# Designing a nanobody against ribosomal protein L17

The target was 50S ribosomal protein L17 from Pseudobdellovibrionaceae.

Target sequence: MSSHKKLTKRFSRRNGPKKMLIKGLLVNLINNESIVTTKSKAFEIKRHFDKSITLAKKNDLNSLRILIARLSNKDAAIKLVKDIAPKFQTRNGGYTSVVKMPNRQGDNSPMALIKII

Starting nanobody, numbered sequentially along the chain: QVQLAESGGGLVQAGGSLRLSCAASGRNIRVNSLGWFRQAPGKERDFVAGIRYLFGLEYYADSVKGRFTITRDNYKNTLYLQMDSLKPEDTAVYYCKGQIRDLSTGKYFDVWGQGTLVTVSS

Computed backbone of the complex, before any changes:
Amino acid sequence: MSSHKKLTKRFSRRNGPKKMLIKGLLVNLINNESIVTTKSKAFEIKRHFDKSITLAKKNDLNSLRILIARLSNKDAAIKLVKDIAPKFQTRNGGYTSVVKMPNRQGDNSPMALIKII
Amino acid sequence: QVQLAESGGGLVQAGGSLRLSCAASGRNIRVNSLGWFRQAPGKERDFVAGIRYLFGLEYYADSVKGRFTITRDNYKNTLYLQMDSLKPEDTAVYYCKGQIRDLSTGKYFDVWGQGTLVTVSS
Repeated sequence: MSSHKKLTKRFSRRNGPKKMLIKGLLVNLINNESIVTTKSKAFEIKRHFDKSITLAKKNDLNSLRILIARLSNKDAAIKLVKDIAPKFQTRNGGYTSVVKMPNRQGDNSPMALIKII
Repeated sequence: QVQLAESGGGLVQAGGSLRLSCAASGRNIRVNSLGWFRQAPGKERDFVAGIRYLFGLEYYADSVKGRFTITRDNYKNTLYLQMDSLKPEDTAVYYCKGQIRDLSTGKYFDVWGQGTLVTVSS
């Protein structure tokens, strides 16, 4: 039996690999407060992180539950609401910085450091 | 309609104490957080101390740790700021800020009090 059916079925049904990768990188940013990734992923993560902080600032059970669902990670959502969002109560937007890094050896991909400020 | 009423400001000598209160009132609301901010002339409004009710955690600016203490009276929806060992640099208008959820609409909004002046003289 062809292996194409299994691979296609699993890959399709588990959503795009990019969505899962971005979610995992977002959780890593929350847990480690900085990550190095490609420049394009860093900007995508920045957008999602800013939305997540805005929601986390609301500080209630409803917003926490939405964050847990979006991050697929309860501990990261709790850290965002409990430890990270309080730092930004007087700020609207601009919760991360993105700084260019040397291109990745091998494929010469443009890289960036994204960090929570 | 939600209102925050501050009181307890005034003139005090350095080393003295004041106690501010912030009472939140309104129908069909949940107060998600209450906090104290202060604004000296020509400066931005700076965070002082507050509570975020979901986890019951208290937060203090580094400049006031060990000198200022918040306490709460959940029955009156009131947050108190006990200010001890006051210094001239604590002189500011002190504002209460609340993060509110309107339970009838589900909408979130912030509300500020009108402010109370604290003057610390040398």

All structures and effects described here came from prediction rather than measurement, and real binding may differ.

## Round 1: L54M and R101Y

The binder carrying L54M and R101Y was predicted to bind far less well than the incumbent, at this point the starting design. Binder L54, in CDR2, had rested against target N59, D60, L61 and L64, while binder R101, in CDR3, had formed a salt bridge with target D60 and touched N62. Methionine replaced a branched side chain with a longer, more flexible one, and tyrosine removed a positive charge. The model could not place the variant reliably, and either mutation might have been responsible.

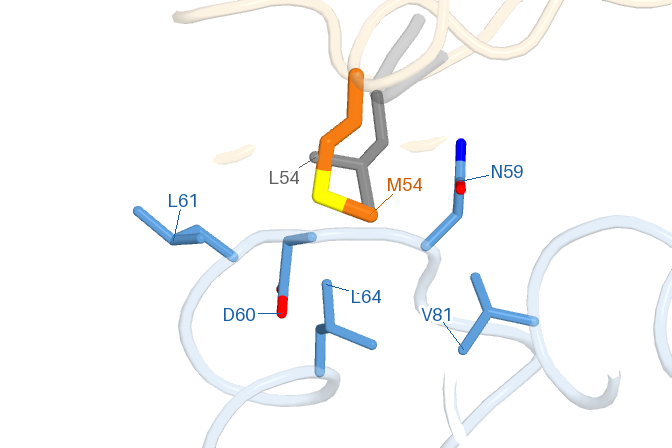
L54M beside target N59, D60, L61 and L64, with the old side chain in gray, the new one in orange and target residues in blue. In every panel, a dashed line is a polar contact in that particular model; the text follows the consensus of the predictions, so the two can differ.

## Round 2: L54R

The predicted effect of L54R on binding was strongly unfavorable. No dependable binding geometry emerged, and this time a single mutation accounted for it. Arginine might in principle have paired with target D60, but the patch beneath the binder's leucine also included target L61 and L64. A long, charged side chain was probably a poor partner for those nonpolar residues.

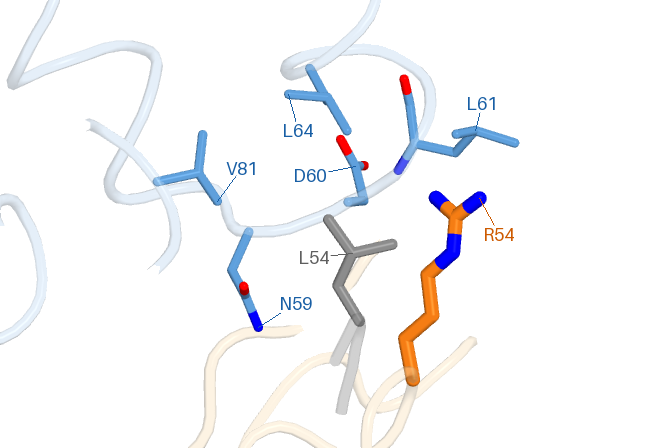
L54R, overlaid on the incumbent's pose, near target N59, D60, L61 and L64.

## Round 3: L54I and Y108G

With L54I and Y108G included, the binder was expected to fall far short of the incumbent. Binder Y108, in CDR3, had lain against target K58 and D60 and hydrogen-bonded to D60 and N62. Glycine removed that entire side chain, while isoleucine kept position 54 nonpolar but moved its branch nearer the backbone. The complex became uncertain, and the pairing left open whether isoleucine alone would have been tolerated.

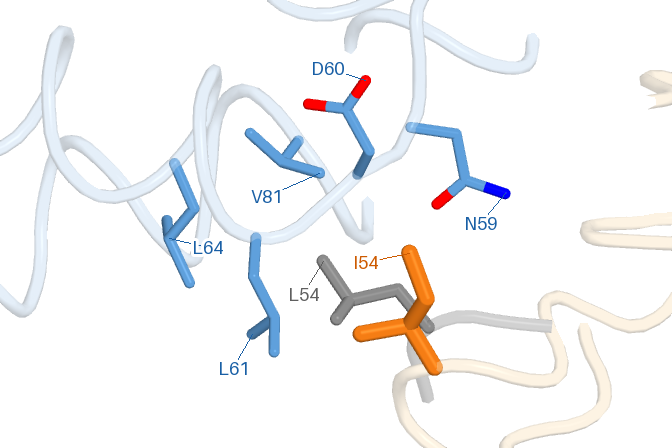
L54I among target N59, D60, L61, L64 and V81.

## Round 4: Y108F

Next to the incumbent, the Y108F variant was predicted to bind much worse. Phenylalanine kept the ring and lacked only the hydroxyl, yet the model no longer settled on a binding mode. The likely explanation was that the hydroxyl supplied the hydrogen bonds to target D60 and N62. On a polar surface, even a conservative substitution can remove the atom that matters.

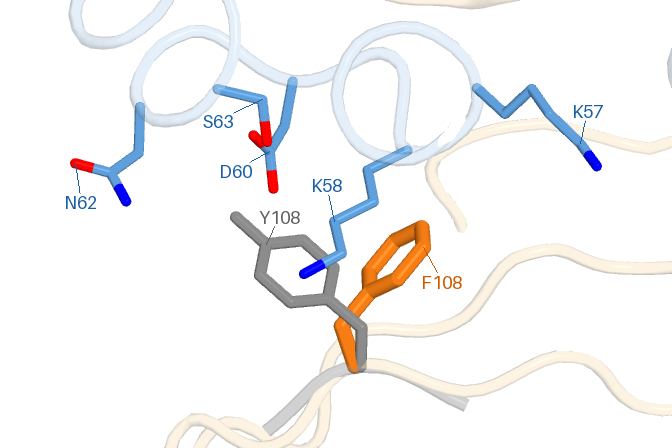
Y108F near target K58, D60 and N62.

## Round 5: N32Q and R101L

The prediction for N32Q with R101L was a large loss in affinity. Binder N32, in CDR1, had hydrogen-bonded to the backbone of target K58 and to D60, and had met N59 through both packing and a backbone hydrogen bond. Glutamine offered the same amide one carbon farther out, which could have upset this close fit. Leucine at binder position 101 could not form the salt bridge to target D60. The variant had no trustworthy placement, and the two effects could not be separated.

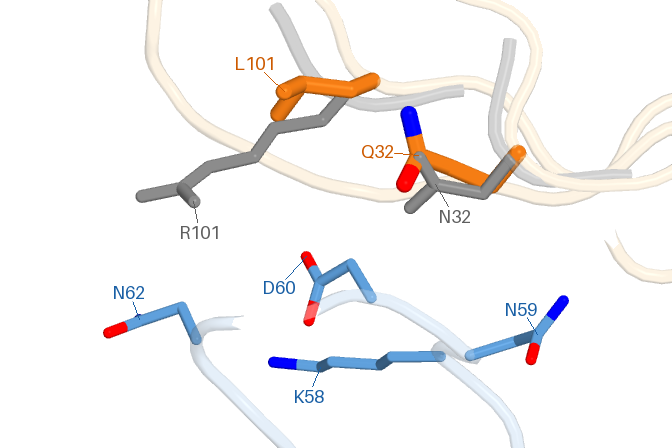
N32Q and R101L with target K58, N59, D60 and N62.

## Round 6: Y53K and K97L

The variant with Y53K and K97L was modelled as a much weaker binder than the incumbent. Binder Y53, in CDR2, had only grazed target N59, and binder K97, in CDR3, had been just as marginal at target Q89. Such light contacts did not explain why the predicted complex became unreliable. One or both residues may have helped shape the binder's own loops.

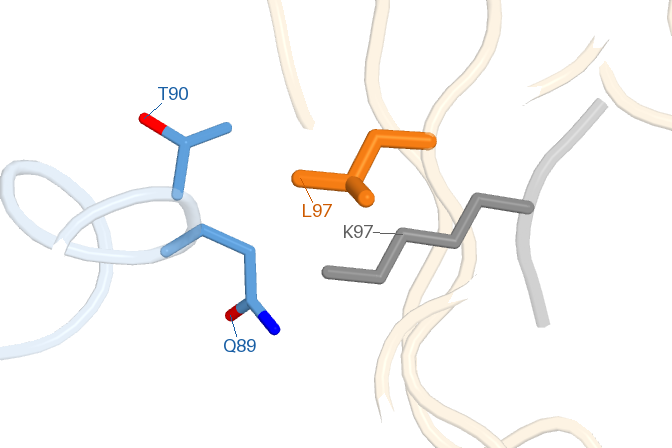
K97L near target Q89 and T90.

## Round 7: L57R and Y59F

The binder carrying L57R and Y59F was predicted to outperform the incumbent. Both positions lay in CDR2 and faced a helical part of the target. Binder L57 had simply leaned on target K82. Arginine kept that contact, added a hydrogen bond to the K82 backbone and formed a salt bridge with target D83. Binder F59 stayed against target P86 but lacked the tyrosine's hydrogen bond to the K82 backbone.

Arginine thus appeared to take over a polar role from its neighbor while adding a charge pair, although this round could not apportion the gain. The double mutant became the incumbent.

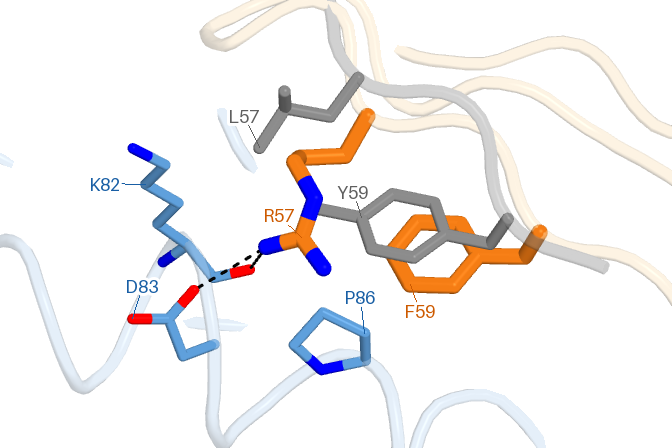
L57R and Y59F beside target K82, D83 and P86.

## Round 8: R52I and Y108T

The computed effect of R52I with Y108T was unfavorable for binding. Binder R52, in CDR2, had hydrogen-bonded to target Q89 and to the backbones of A56 and V81, while lying against N59 and P86. Isoleucine preserved only the packing. Threonine at binder position 108, much shorter than tyrosine, held no lasting contact with the target.

Elsewhere, binder Q99 gained packing and a hydrogen bond with target N59, but binder N32 lost its backbone bond to that residue and binder R101 left target N62. Either mutation could have caused the decline. The contacts did not explain why this pair cost less than Y108F alone had in the starting design.

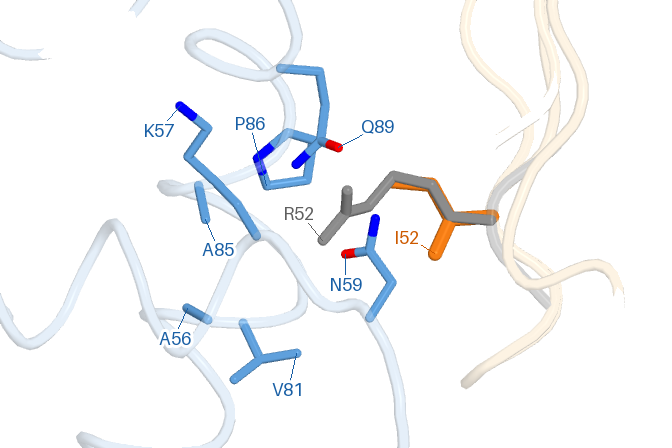
R52I near target A56, N59, V81, P86 and Q89.

## Round 9: Y108E

With Y108E in place, the binder was expected to trail the incumbent by a wide margin. The tyrosine had covered target K58 and D60 and hydrogen-bonded to D60, whereas the glutamate variant could not be positioned with confidence. Glutamate removed the ring and would have brought a negative charge toward D60. Any attraction to target K58 was apparently too little to compensate.

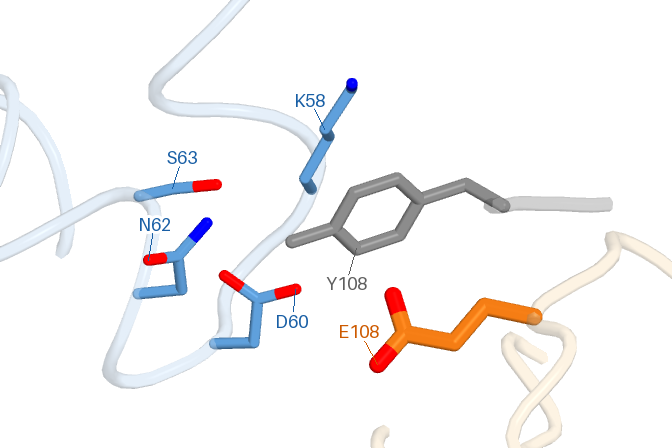
Y108E near target K58, D60 and N62.

## Round 10: F109Y

Compared with the incumbent, the F109Y variant was predicted to bind about equally well. Neither ring at this CDR3 position made a persistent contact with the target, so the added hydroxyl presumably had nothing to gain or disturb there. One position earlier, the same small chemical difference had mattered greatly. The incumbent kept F109.

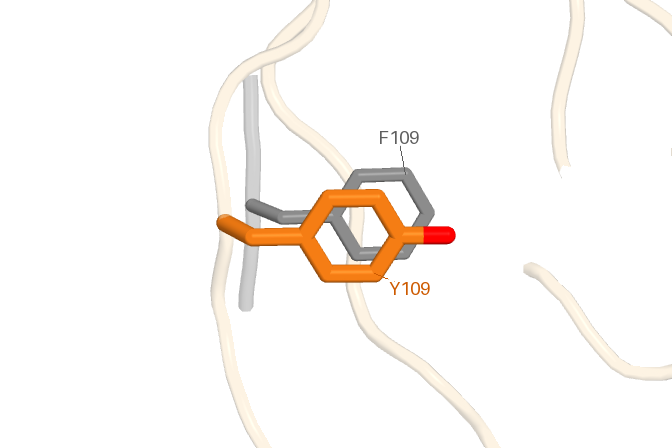
F109Y, with no target residue close enough to be drawn.

## Round 11: L54E and Q99N

The forecast for L54E with Q99N was a steep drop in affinity. Glutamate at binder position 54 would have put a negative charge beside target D60 and the nonpolar L61 and L64. Binder Q99, in CDR3, had hydrogen-bonded to the backbone of target K57 and rested on K58, and asparagine shortened its reach. No reliable complex was obtained. Given the L54R result, a charge at position 54 was a plausible cause, but it was not isolated.

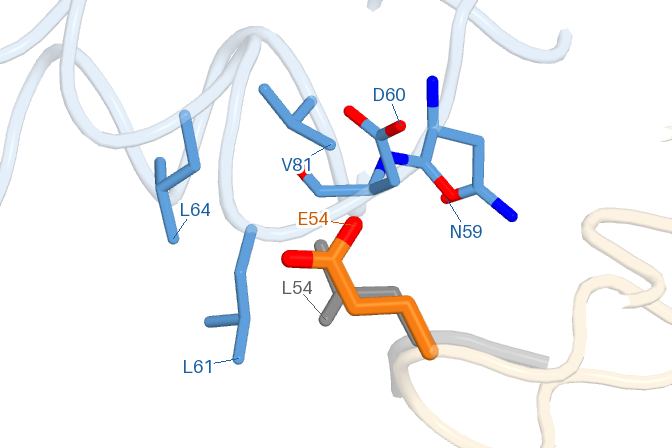
L54E, overlaid on the incumbent's pose, near target N59, D60, L61 and L64.

## Round 12: R52F and R101Y

The variant with R52F and R101Y was predicted to be a stronger binder than the incumbent. Binder F52 gave up the arginine's hydrogen bonds and packed against target N59, P86 and Q89. Binder Y101 lost the salt bridge to target D60 and the contact with N62, finding no stable replacement. Binder R57 also lost its hydrogen bond to the target K82 backbone.

The prediction therefore improved despite the loss of several polar interactions. A flat ring may have suited the surface around target P86, spanning more of it than isoleucine had. Both mutations were carried forward. Since R101Y was tolerated here, L54M became the likelier cause of the loss in round 1, though the surrounding sequence had changed.

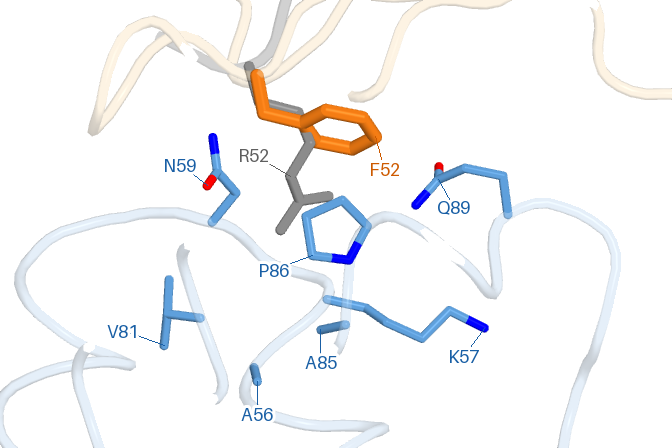
R52F near target N59, P86 and Q89.

## Round 13: L54W and Y108E

The binder carrying L54W and Y108E was predicted to do far worse than the incumbent. Binder L54 had been nestled against target N59, D60 and L61, where tryptophan may have been too bulky. Glutamate again removed the tyrosine's contacts with target K58 and D60. The model found no convincing arrangement, but Y108E had already done that alone, so little could be concluded about tryptophan.

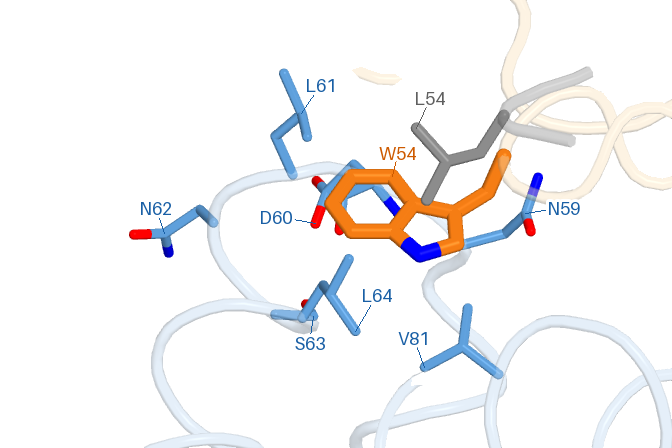
L54W, overlaid on the incumbent's pose, near target N59, D60, L61 and L64.

## Round 14: F55L and R57L

The modelled effect of F55L with R57L was highly unfavorable for binding. Binder F55, in CDR2, had sat against target I78, V81 and K82, a largely nonpolar patch of helix that leucine would probably cover less fully. Returning binder position 57 to leucine removed the salt bridge with target D83. The variant's placement was uncertain, perhaps because two adjacent holds on the same helix had been weakened together.

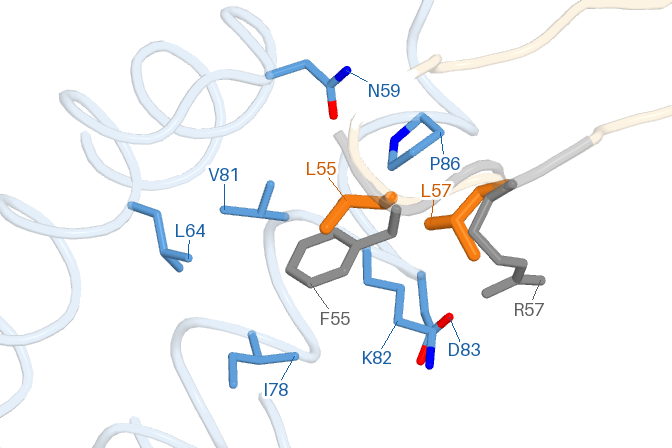
F55L and R57L, overlaid on the incumbent's pose, with target I78, V81, K82 and D83.

## Round 15: N32S and F52W

With N32S and F52W included, the binder was expected to underperform the incumbent badly. Serine may have been too short to reproduce the fit of binder N32 against target K58 and N59. Tryptophan kept binder position 52 aromatic but needed more room among target N59, P86 and Q89. Both mutations altered the surroundings of N59, and the loss of a well-defined complex could not be assigned to either one.

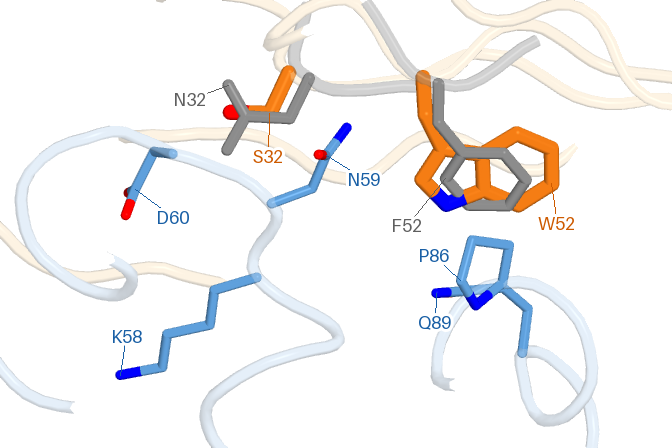
N32S and F52W with target K58, N59, P86 and Q89.

## Round 16: F59Y

Next to the incumbent, the F59Y variant was predicted to bind worse. Both rings rested on target P86, so the contacts did not directly explain the difference. The restored hydroxyl did not, however, recover the hydrogen bond to the target K82 backbone seen in the starting design. It may have paid a cost for leaving water without gaining a partner. In this background, phenylalanine was preferred and was retained.

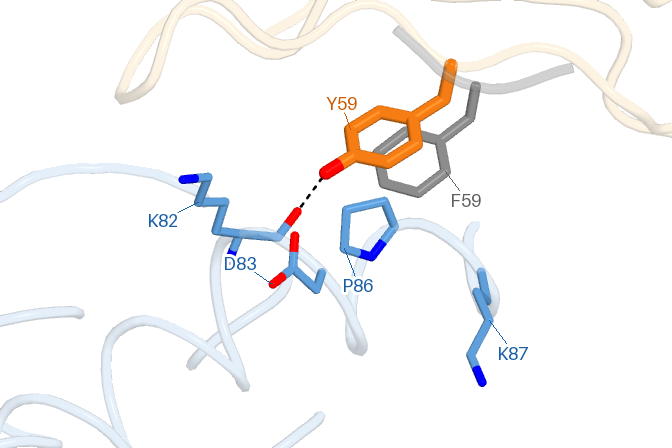
F59Y near target K82, D83, P86 and K87.

## Round 17: F52E and F55L

The prediction for F52E with F55L was a major loss in affinity. Glutamate put a charge where the binder's ring had met target N59, P86 and Q89, and leucine reduced the surface offered to target I78, V81 and K82. With both rings gone, the model could not locate the binder reliably. F55L had now appeared in two large losses, which was suggestive, but it was never tested alone.

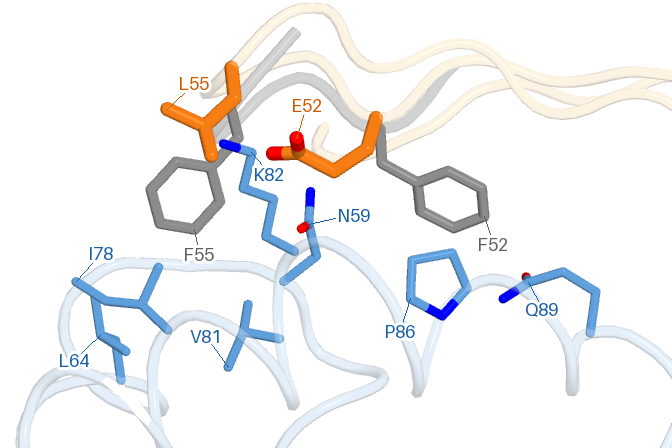
F52E and F55L, overlaid on the incumbent's pose, with target N59, I78, V81, K82, P86 and Q89.

## Round 18: Q99M

The Q99M variant was computed to be a stronger binder than the incumbent. Methionine gave up the glutamine's hydrogen bond to the target K57 backbone and kept the contact with K58. Lysine has a long hydrocarbon stem beneath its charged tip, and a flexible nonpolar side chain may have suited that stem better than an amide did. This gain belonged to a single mutation, and the variant became the incumbent.

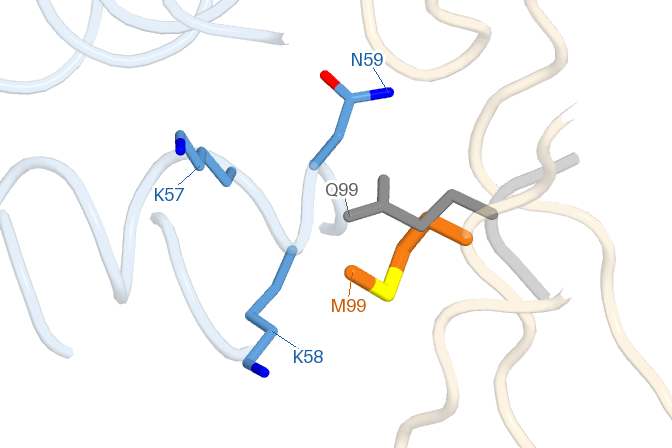
Q99M beside target K57, K58 and N59.

## Round 19: Y101R and F109Y

The binder carrying Y101R and F109Y was predicted to roughly match the incumbent. Binder R101 restored the salt bridge with target D60, while position 109 again stayed clear of the target. Binder K97 gained a hydrogen bond to the backbone of target Q89, and the binder's framework residue F47 lost contact with Q89.

The salt bridge brought no evident net benefit, perhaps because an exposed charge pair competes with water. This also suggested that R52F had driven the gain in round 12. Neither mutation was kept.

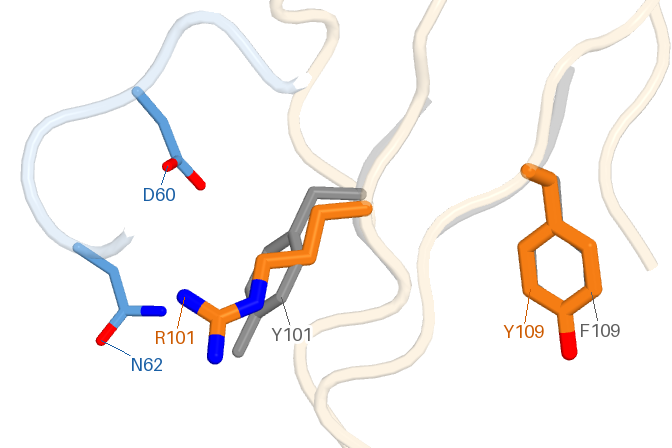
Y101R and F109Y, with target D60 and N62.

## The resulting design

The best design overall came from round 18 and carried R52F, L57R, Y59F, Q99M and R101Y. It was predicted to bind far better than the starting nanobody, with a confidently modelled interface.

Final sequence: QVQLAESGGGLVQAGGSLRLSCAASGRNIRVNSLGWFRQAPGKERDFVAGIFYLFGREFYADSVKGRFTITRDNYKNTLYLQMDSLKPEDTAVYYCKGMIYDLSTGKYFDVWGQGTLVTVSS

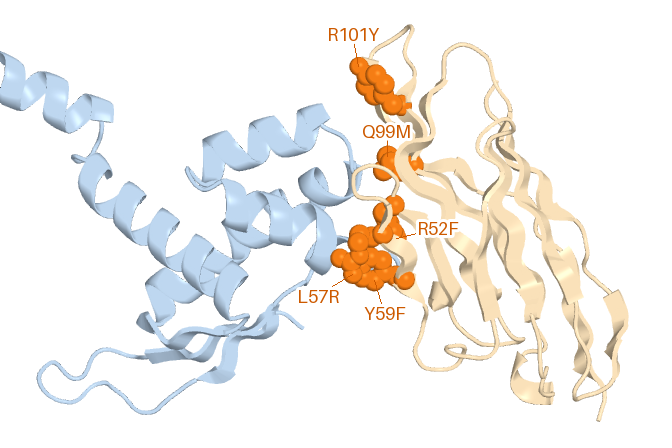
The whole final complex, with the target in pale blue, the binder in pale orange and the side chains that differ from the start as orange spheres.

## What this target wants from a binder

Around target K58, N59, D60 and L64, the predictions favored closely fitted side chains: leucine at binder position 54, tyrosine at 108 to hydrogen-bond with D60, and methionine at 99 against K58. Binder N32 also seemed worth keeping for its hydrogen bonds, although it was only ever changed alongside another residue. In the final model, binder R30 formed a salt bridge with D60, while position 101 accepted either arginine or tyrosine.

Along target I78 to T90, the predictions favored aromatic packing, with binder F55 on I78, V81 and K82, F52 on P86 and Q89 as well as N59, and F59 on P86 and K87. Binder R57 paired with target D83 despite lying near the like charge of K82. The binder's framework residues F37 and F47, which were never varied, completed the contact around target Q89 and T90.

The predictions argued most clearly against arginine at binder position 54, phenylalanine or glutamate at 108, and a restored hydroxyl at 59. Evidence from paired mutations also advised caution about other replacements for L54, shrinking F55, enlarging or charging F52, and changing Y53 and K97 together. Overall, they favored well-fitted nonpolar packing supported by a few specific polar contacts.